# A minibinder on a Flavobacterium transcription elongation factor

The starting design, a 77-residue minibinder, laid its β-strands against the helices, strands and loops of a transcription elongation factor from Flavobacterium. All structures and binding outcomes described here came from computation, not experiment.

Target sequence: MDKSKILTEIAAALQEHIRHIEASVTRYKLASDIDDDDTMDPEDLSRQAEASDMQLRFEQLLLQAKEQEFFIMDHDDENHDSIVPGALIETDSHYIYIGISVPSFQLEDKTVLTISEKAPAYLAMRGKKPGDTLELGEHYYKIVSIL

Starting design: GMRDIDVEEFDELAERLERKPDVVDIEPLRSEDGYVIAAMVKLVDGETFYFEKPSPEDQRRATEIVRRIERVLARGQ

In silico complex, binder last:
């Protein structure tokens, strides 16, 4: 499989992820910006404050998600021979990309997974090479290739 | 009728998800107090879902989110 083609599809999934977060930001912005007159009761003020806090938290998440675009760009022309950040791993059933976290999707007959550097699944597979096995979800998969 | 789910209860569900073998990655968003208030959860079979702490006003979302978490927690038999 061509690494560049797969990374293009991962970048598309990242844009979908960003769009989902943007929808959440919009939802909480609307909930926090609904102007009532100065007669709002305490429960209305509490709900408005909670919505404002959620908006802030999702805006922070949005910035983190957009930073993943730079990770892809910084690593898109790399090739690797072991499981490290920026590596793309092929098994019989998965494509696994290390370094970011975006929604999974199907590409041809395989599941595309992205796994962040901090995920326990990455820490357990770090440094493995083609021909080794990796464990996901109590199942074992043979590493066919790494790019 | 679903009841409101509080921050501590939601955080406990997120901790249980993190321990499930089928959860290959979880990206939590945390409050200032450190509780999980939202997350993207990825499963080994390719299923991905988002959850966020439901507001009292959005009871249908709260029900859907809790139901989805419970289905994932029931997996692994």
């Amino acid at each position: 499989m061509d690494k560049s083609k797969i990374l293009t599809e991962i970048a598309a999934a990242l844009q979908e992820h960003i769009r989902h977060i943007e929808a959440s930001v919009t939802r909480y912005k609307l909930a926090s910006d609904i102007d009532d007159d100065d007669t709002m009761d305490p429960e209305d003020l509490s709900r408005q404050a909670e919505a404002s806090d959620m908006q802030l938290r999702f805006e922070q998440l949005l910035l983190q998600a957009k930073e993943q675009e730079f990770f892809i760009m910084d690593h898109d022309d790399e090739n690797h021979d072991s499981i490290v950040p920026g590596a793309l791993i092929e098994t019989d059933s998965h494509y696994i990309y290390i370094g970011i976290s975006v929604p999974s999707f199907q590409l041809e007959d395989k599941t595309v997974l992205t796994i962040s550097e901090k995920a326990p699944a990455y820490l357990a597979m770090r440094g493995k090479k083609p021909g080794d096995t990796l464990e996901l979800g109590e199942h074992y998969y043979k590493i066919v290739s790494i790019l | 009728g679903m009841r409101d789910i509080d921050v501590e209860e939601f955080d406990e569900l997120a901790e249980r998800l993190e321990r499930k073998p089928d959860v290959v990655d979880i990206e939590p968003l945390r409050s200032e107090d450190g509780y999980v208030i939202a997350a993207m959860v990825k499963l080994v079979d390719g299923e991905t879902f988002y959850f966020e702490k439901p507001s009292p006003e959005d009871q249908r979302r709260a029900t859907e989110i809790v139901r989805r978490i419970e289905r994932v927690l029931a997996r692994g038999q």

On the target's helices, binder Leu29, Ile37, Ala38 and Tyr50 packed around His17, His20, Arg57, Phe58 and Leu61, flanked by salt bridges from binder Glu32 and Glu52. Binder Asp25, Glu27, Lys42 and Thr48 hydrogen-bonded to the target's Ser101–Ser104 loop and nearby Thr114 and Ser116.

## The serine cluster and the helical face

Trial 1 changed binder Glu27 to His and Glu32 to Asn, and was predicted to impair binding. Glu27 had hydrogen-bonded to target Ser116, and Glu32 had paired with target Arg57. No reliable pose emerged, and either lost carboxylate could have mattered.

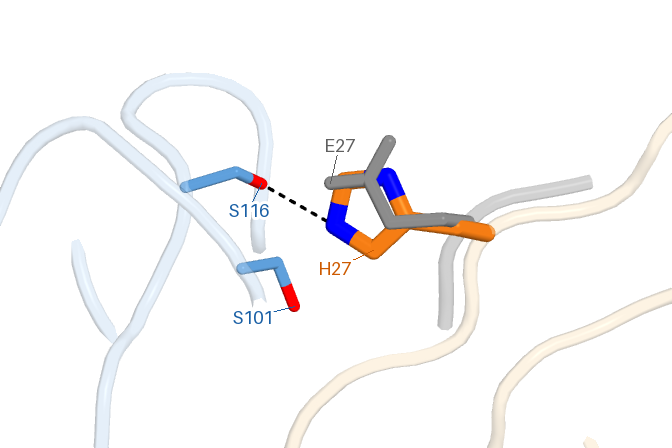
Glu27 to His beside target Ser101 and Ser116, with the old side chain gray, the new one orange and target residues blue. Throughout, dashed lines are the polar contacts of just the one model drawn; a bond that most other predictions lack is treated as absent in the text.

In trial 2, Asp25 to Asn with Leu29 to Ile also impaired predicted binding. Asp25 had hydrogen-bonded to target Ser101 and Ser116, while Leu29 lay against Arg57, Phe58 and Leu61. An amide accepts hydrogen bonds less strongly than a carboxylate, and isoleucine branches closer to the backbone, but the uncertain pose left both explanations open.

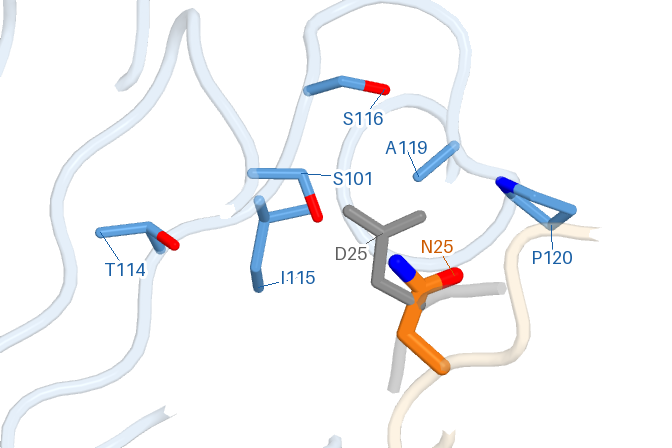
Asp25 to Asn near target Ser101, Ser116 and Ala119.

Trial 3 combined Val24 to Ile, Tyr50 to His and Arg61 to His, and binding was predicted to weaken. Val24 had only grazed the target, whereas Tyr50 had packed against target His17 and His20. The variant could not be placed confidently; the smaller ring may have cost more than was gained by removing a positive charge near target Arg27.

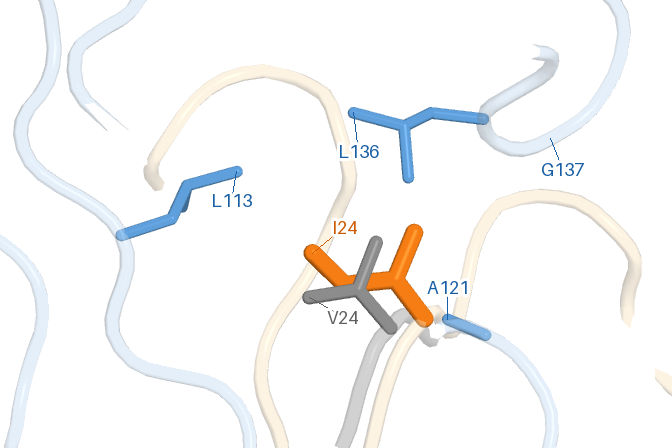
Val24 to Ile near target Leu113, Ala121 and Leu136.

## Around the target's Pro103 loop

Met40 to Ile and Lys42 to Asn, in trial 4, left predicted binding about the same. Isoleucine kept methionine's packing on target His17 and Ser101 through Pro103. Asn42 retained the hydrogen bond to the Val102 backbone and exchanged Ser101 and Thr114 for Ser104, suggesting that a neutral donor could serve here. Neither substitution was kept.

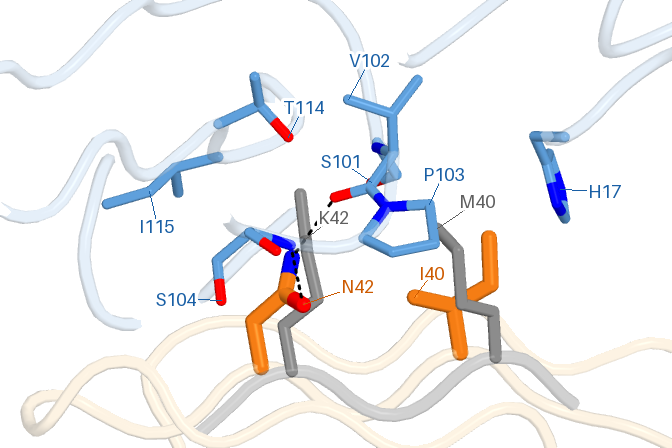
Lys42 to Asn and Met40 to Ile beside target His17, Ser101 through Ser104, and Thr114.

Trial 5, with Glu27 to Val, Met40 to Arg and Val44 to Ala, was predicted to impair binding severely, and gave no dependable pose. Valine could not reproduce the hydrogen bond to target Ser116, arginine brought charge to a largely nonpolar contact, and alanine offered less surface to target Leu136. Any of these might have contributed.

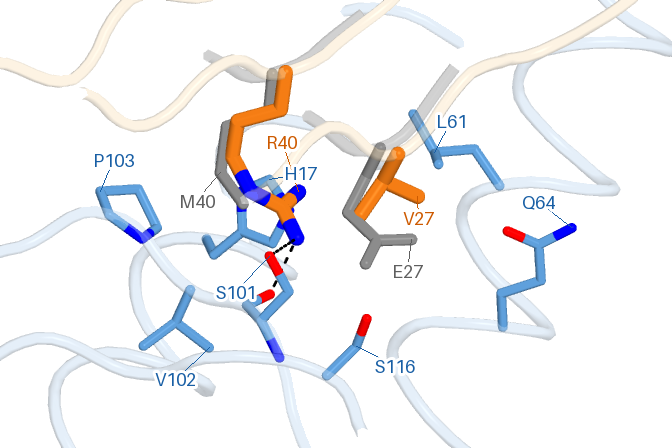
Met40 to Arg and Glu27 to Val near target His17, Ser101, Pro103 and Ser116.

## Arg57, Phe58 and the neighboring helix

Trial 6 introduced Glu32 to Lys and Ala38 to Ile, which together impaired predicted binding. Lysine put a like charge where target Arg57 had found a partner, and isoleucine may have crowded target Phe58, which alanine already touched. The model settled on no clear arrangement.

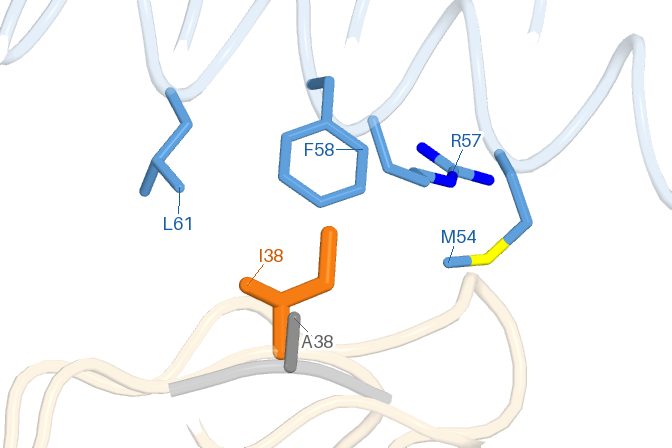
Ala38 to Ile near target Met54, Arg57, Phe58 and Leu61.

In trial 7, Glu52 to Phe with Lys53 to Arg was predicted to improve binding. Phe52 gave up the salt bridge to target Arg27 but packed against His20 as well as Phe58, plausibly burying more nonpolar surface. Lys53 had brushed the target, and Arg53 made no persistent contact. Elsewhere, binder Met2, Val24 and Val44 gained packing, while Asp25 lost its hydrogen bonds. With both substitutions, this became the best design so far.

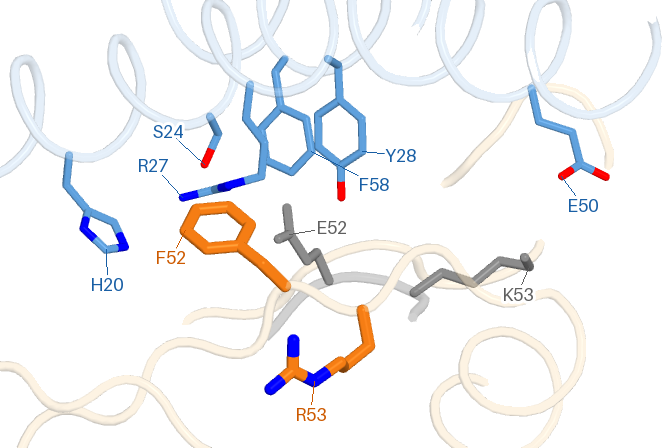
Glu52 to Phe and Lys53 to Arg among target His20, Arg27, Glu50 and Phe58.

Trial 8 changed Leu43 to Val, Tyr50 to Trp and Phe52 to Gln; the set was predicted to impair binding. Position 43 remained marginal. Trp50 added packing on target Leu61 and a hydrogen bond to His20, but Gln52 touched only Phe58. Glutamine, offering neither a ring nor a charge, may have offset any benefit from tryptophan.

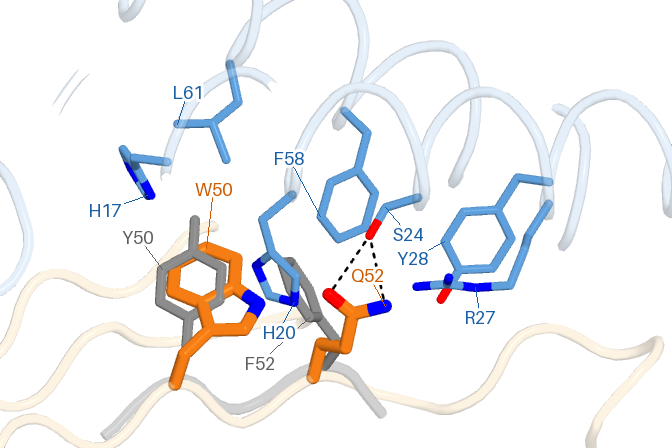
Tyr50 to Trp and Phe52 to Gln near target His17, His20, Phe58 and Leu61.

## Polar contacts and the rim

Lys42 to Glu and Gly46 to Ser, in trial 9, sharply impaired predicted binding and left the pose unresolved. Lys42 had hydrogen-bonded to target Ser101 and the Thr114 backbone. Unlike lysine or asparagine, glutamate cannot donate to a backbone carbonyl, a plausible cause, although replacing the peripheral glycine could also have strained the binder.

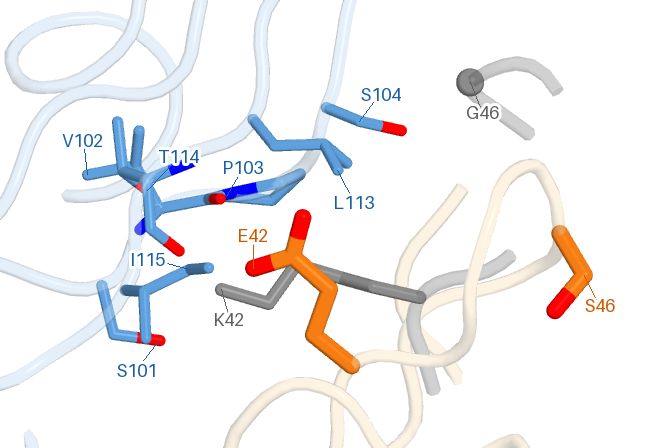
Lys42 to Glu and Gly46 to Ser near target Ser101, Ser104 and Thr114.

Trial 10 paired Lys20 to Arg with Glu32 to Asp and was predicted to impair binding greatly, with no trustworthy pose. Both substitutions preserved charge. Lys20 had no lasting target contact, and Glu32 now only skimmed target Arg57, so the contacts did not explain the loss.

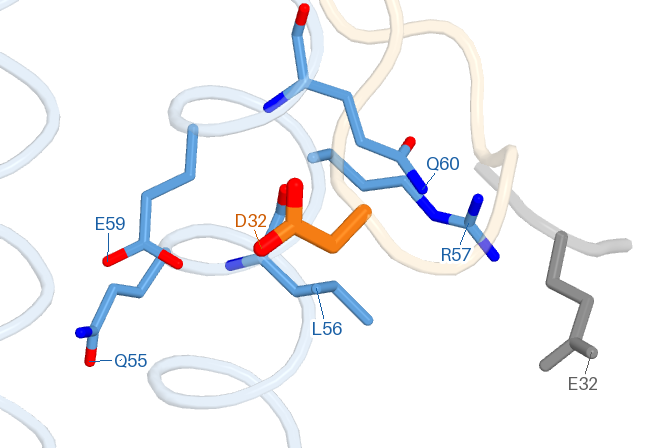
Glu32 to Asp near target Arg57, with the variant laid onto the earlier design's pose.

With Val24 to Lys and Phe52 to Tyr, trial 11 brought a steep fall in predicted binding. Val24 had packed on target Leu136, an unpromising neighbor for a charge, and the added hydroxyl might not have fitted near target His20 and Phe58. No placement was firm enough to check either idea.

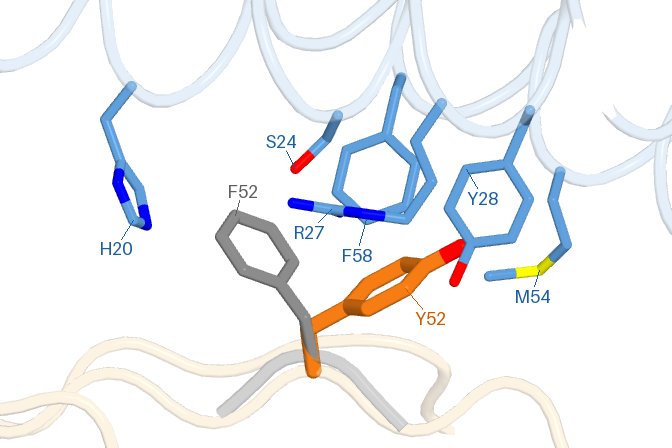
Phe52 to Tyr near target His20, Arg27 and Phe58, overlaid on the earlier design's pose.

Trial 12 made Asp4 to Ser and Arg30 to Asp, and was predicted to impair binding heavily. Asp4 had hydrogen-bonded to target His20, which the shorter serine might not reach. Arg30 had no regular target partner, but reversing its charge could have affected the binder itself. The pose was uncertain.

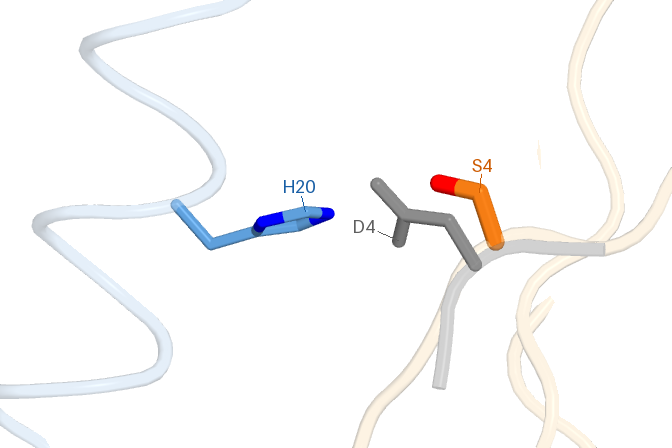
Asp4 to Ser beside target His20, superposed on the earlier design's pose.

In trial 13, Asp4 to Asn, Asp22 to Glu and Ala38 to Val were likewise predicted to impair binding severely, without a convincing pose. Asp22 and Ala38 had lain just within reach of target Gly137 and Phe58, respectively. Losing the charge beside target His20 or adding bulk beside Phe58 would fit earlier trials, though neither was tested alone.

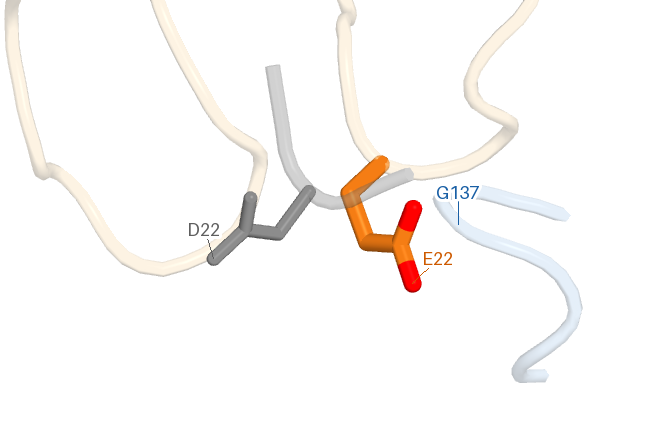
Asp22 to Glu beside target Gly137.

## The Arg27 and Glu50 flank

Trial 14 combined Pro28 to Val, Phe52 to Glu and Ser55 to Asp, and was predicted to improve binding greatly. Glu52 gave up the ring's contact with target His20, but restored the Arg27 salt bridge, hydrogen-bonded to Ser24 and Tyr28, and packed on Tyr28 and Phe58. Binder Pro56 also met target Glu50, and Asp25 regained its bond to Ser101.

Positions 28 and 55 made no stable target contact before or after. Yet the starting design had also carried Glu52, so glutamate alone could not explain the gain; Val28, Asp55 or the inherited Arg53 may have helped seat it. All three substitutions entered the best design so far.

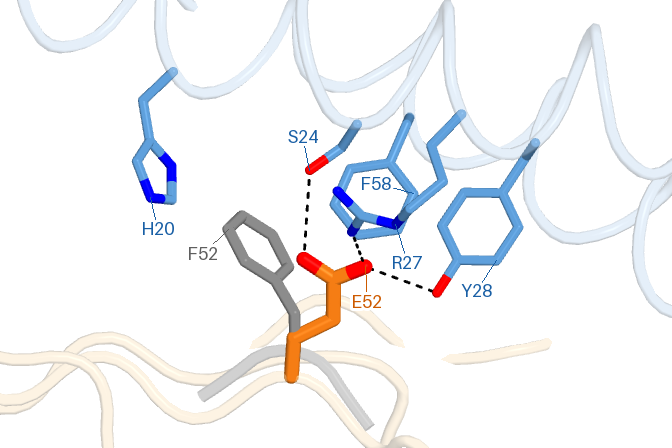
Phe52 to Glu among target His20, Ser24, Arg27, Tyr28 and Phe58.

## The central strands and their adjoining loops

Trial 15, comprising Met40 to Leu, Asp45 to Ser and Thr48 to Gln, left predicted binding essentially unchanged. Leu40 kept target Pro103 but lost His17 and Val102. The previously marginal position 45 gained a backbone hydrogen bond to target Thr111, and Gln48 preserved threonine's contacts while adding packing on Ser104. Gains and losses may have balanced, and none of the substitutions was retained.

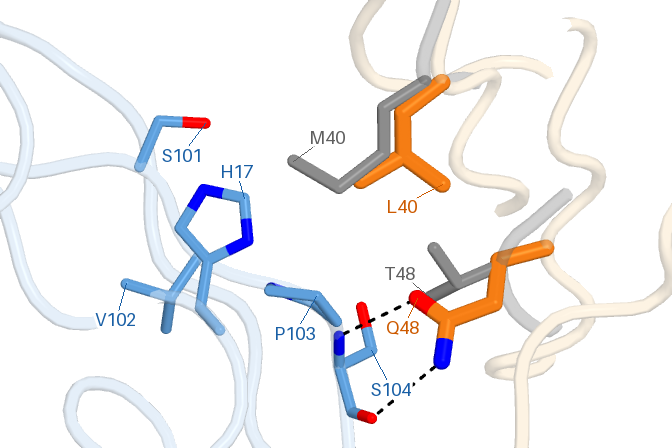
Met40 to Leu and Thr48 to Gln beside target His17, Val102, Pro103 and Ser104.

Ser31 to Trp, Ile37 to Gln and Arg53 to Leu, in trial 16, were predicted to impair binding. Trp31 turned a glancing contact into packing on target Asp53 and Arg57. However, Gln37 lost target Met54 and Phe58, binder Leu29 lost Arg57 and Phe58, and Leu53 could not keep the salt bridge that Arg53 had by now formed with target Glu50. These losses probably outweighed the added ring.

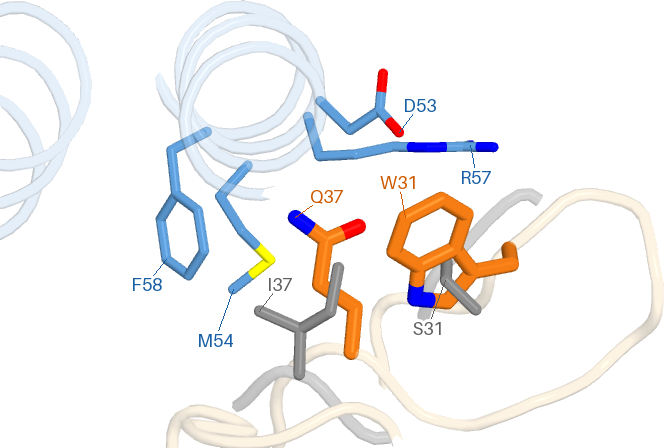
Ile37 to Gln and Ser31 to Trp near target Asp53, Met54, Arg57 and Phe58.

## The assembled interface

The best design overall came from trial 14. It differed from the start by Pro28 to Val, Lys53 to Arg and Ser55 to Asp, and was predicted to bind far better, with a confidently modelled interface.

Final design: GMRDIDVEEFDELAERLERKPDVVDIEVLRSEDGYVIAAMVKLVDGETFYFERPDPEDQRRATEIVRRIERVLARGQ

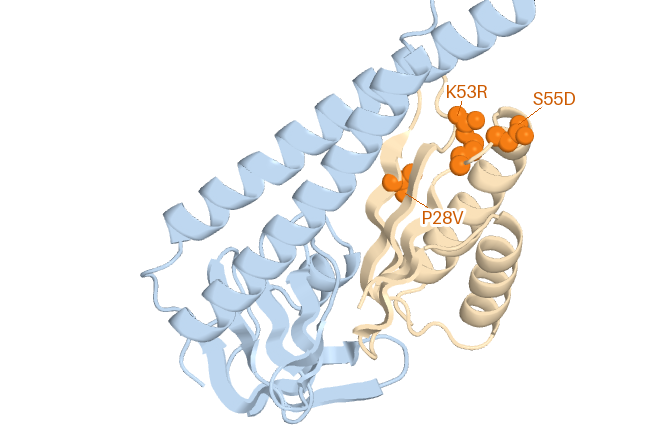
The final complex, with the target pale blue, the binder pale orange and side chains differing from the start as orange spheres.

The predictions favored a nonpolar center, with binder Leu29, Ile37 and a small Ala38 against target Phe58 and its neighbors, Tyr50 on His20, and Val44 on Leu136. Methionine, isoleucine or leucine could serve at position 40, on target Pro103. Around this center, they favored Asp25 and Glu27 at target Ser101, a hydrogen-bond donor at position 42, and Thr48 or glutamine beside Ser104. On the helical flank, Glu52 faced target Ser24, Arg27 and Tyr28, and Arg53 faced Glu50, in a design also carrying Val28 and Asp55.

The predictions disfavored variants that put charge at binder positions 24 or 40, an acid at 42, a polar group at 37 or extra bulk at 38, as well as those replacing Asp4, Glu27 or Glu32. Because every substitution came with others, these cautions applied to combinations and remained tentative for any single residue.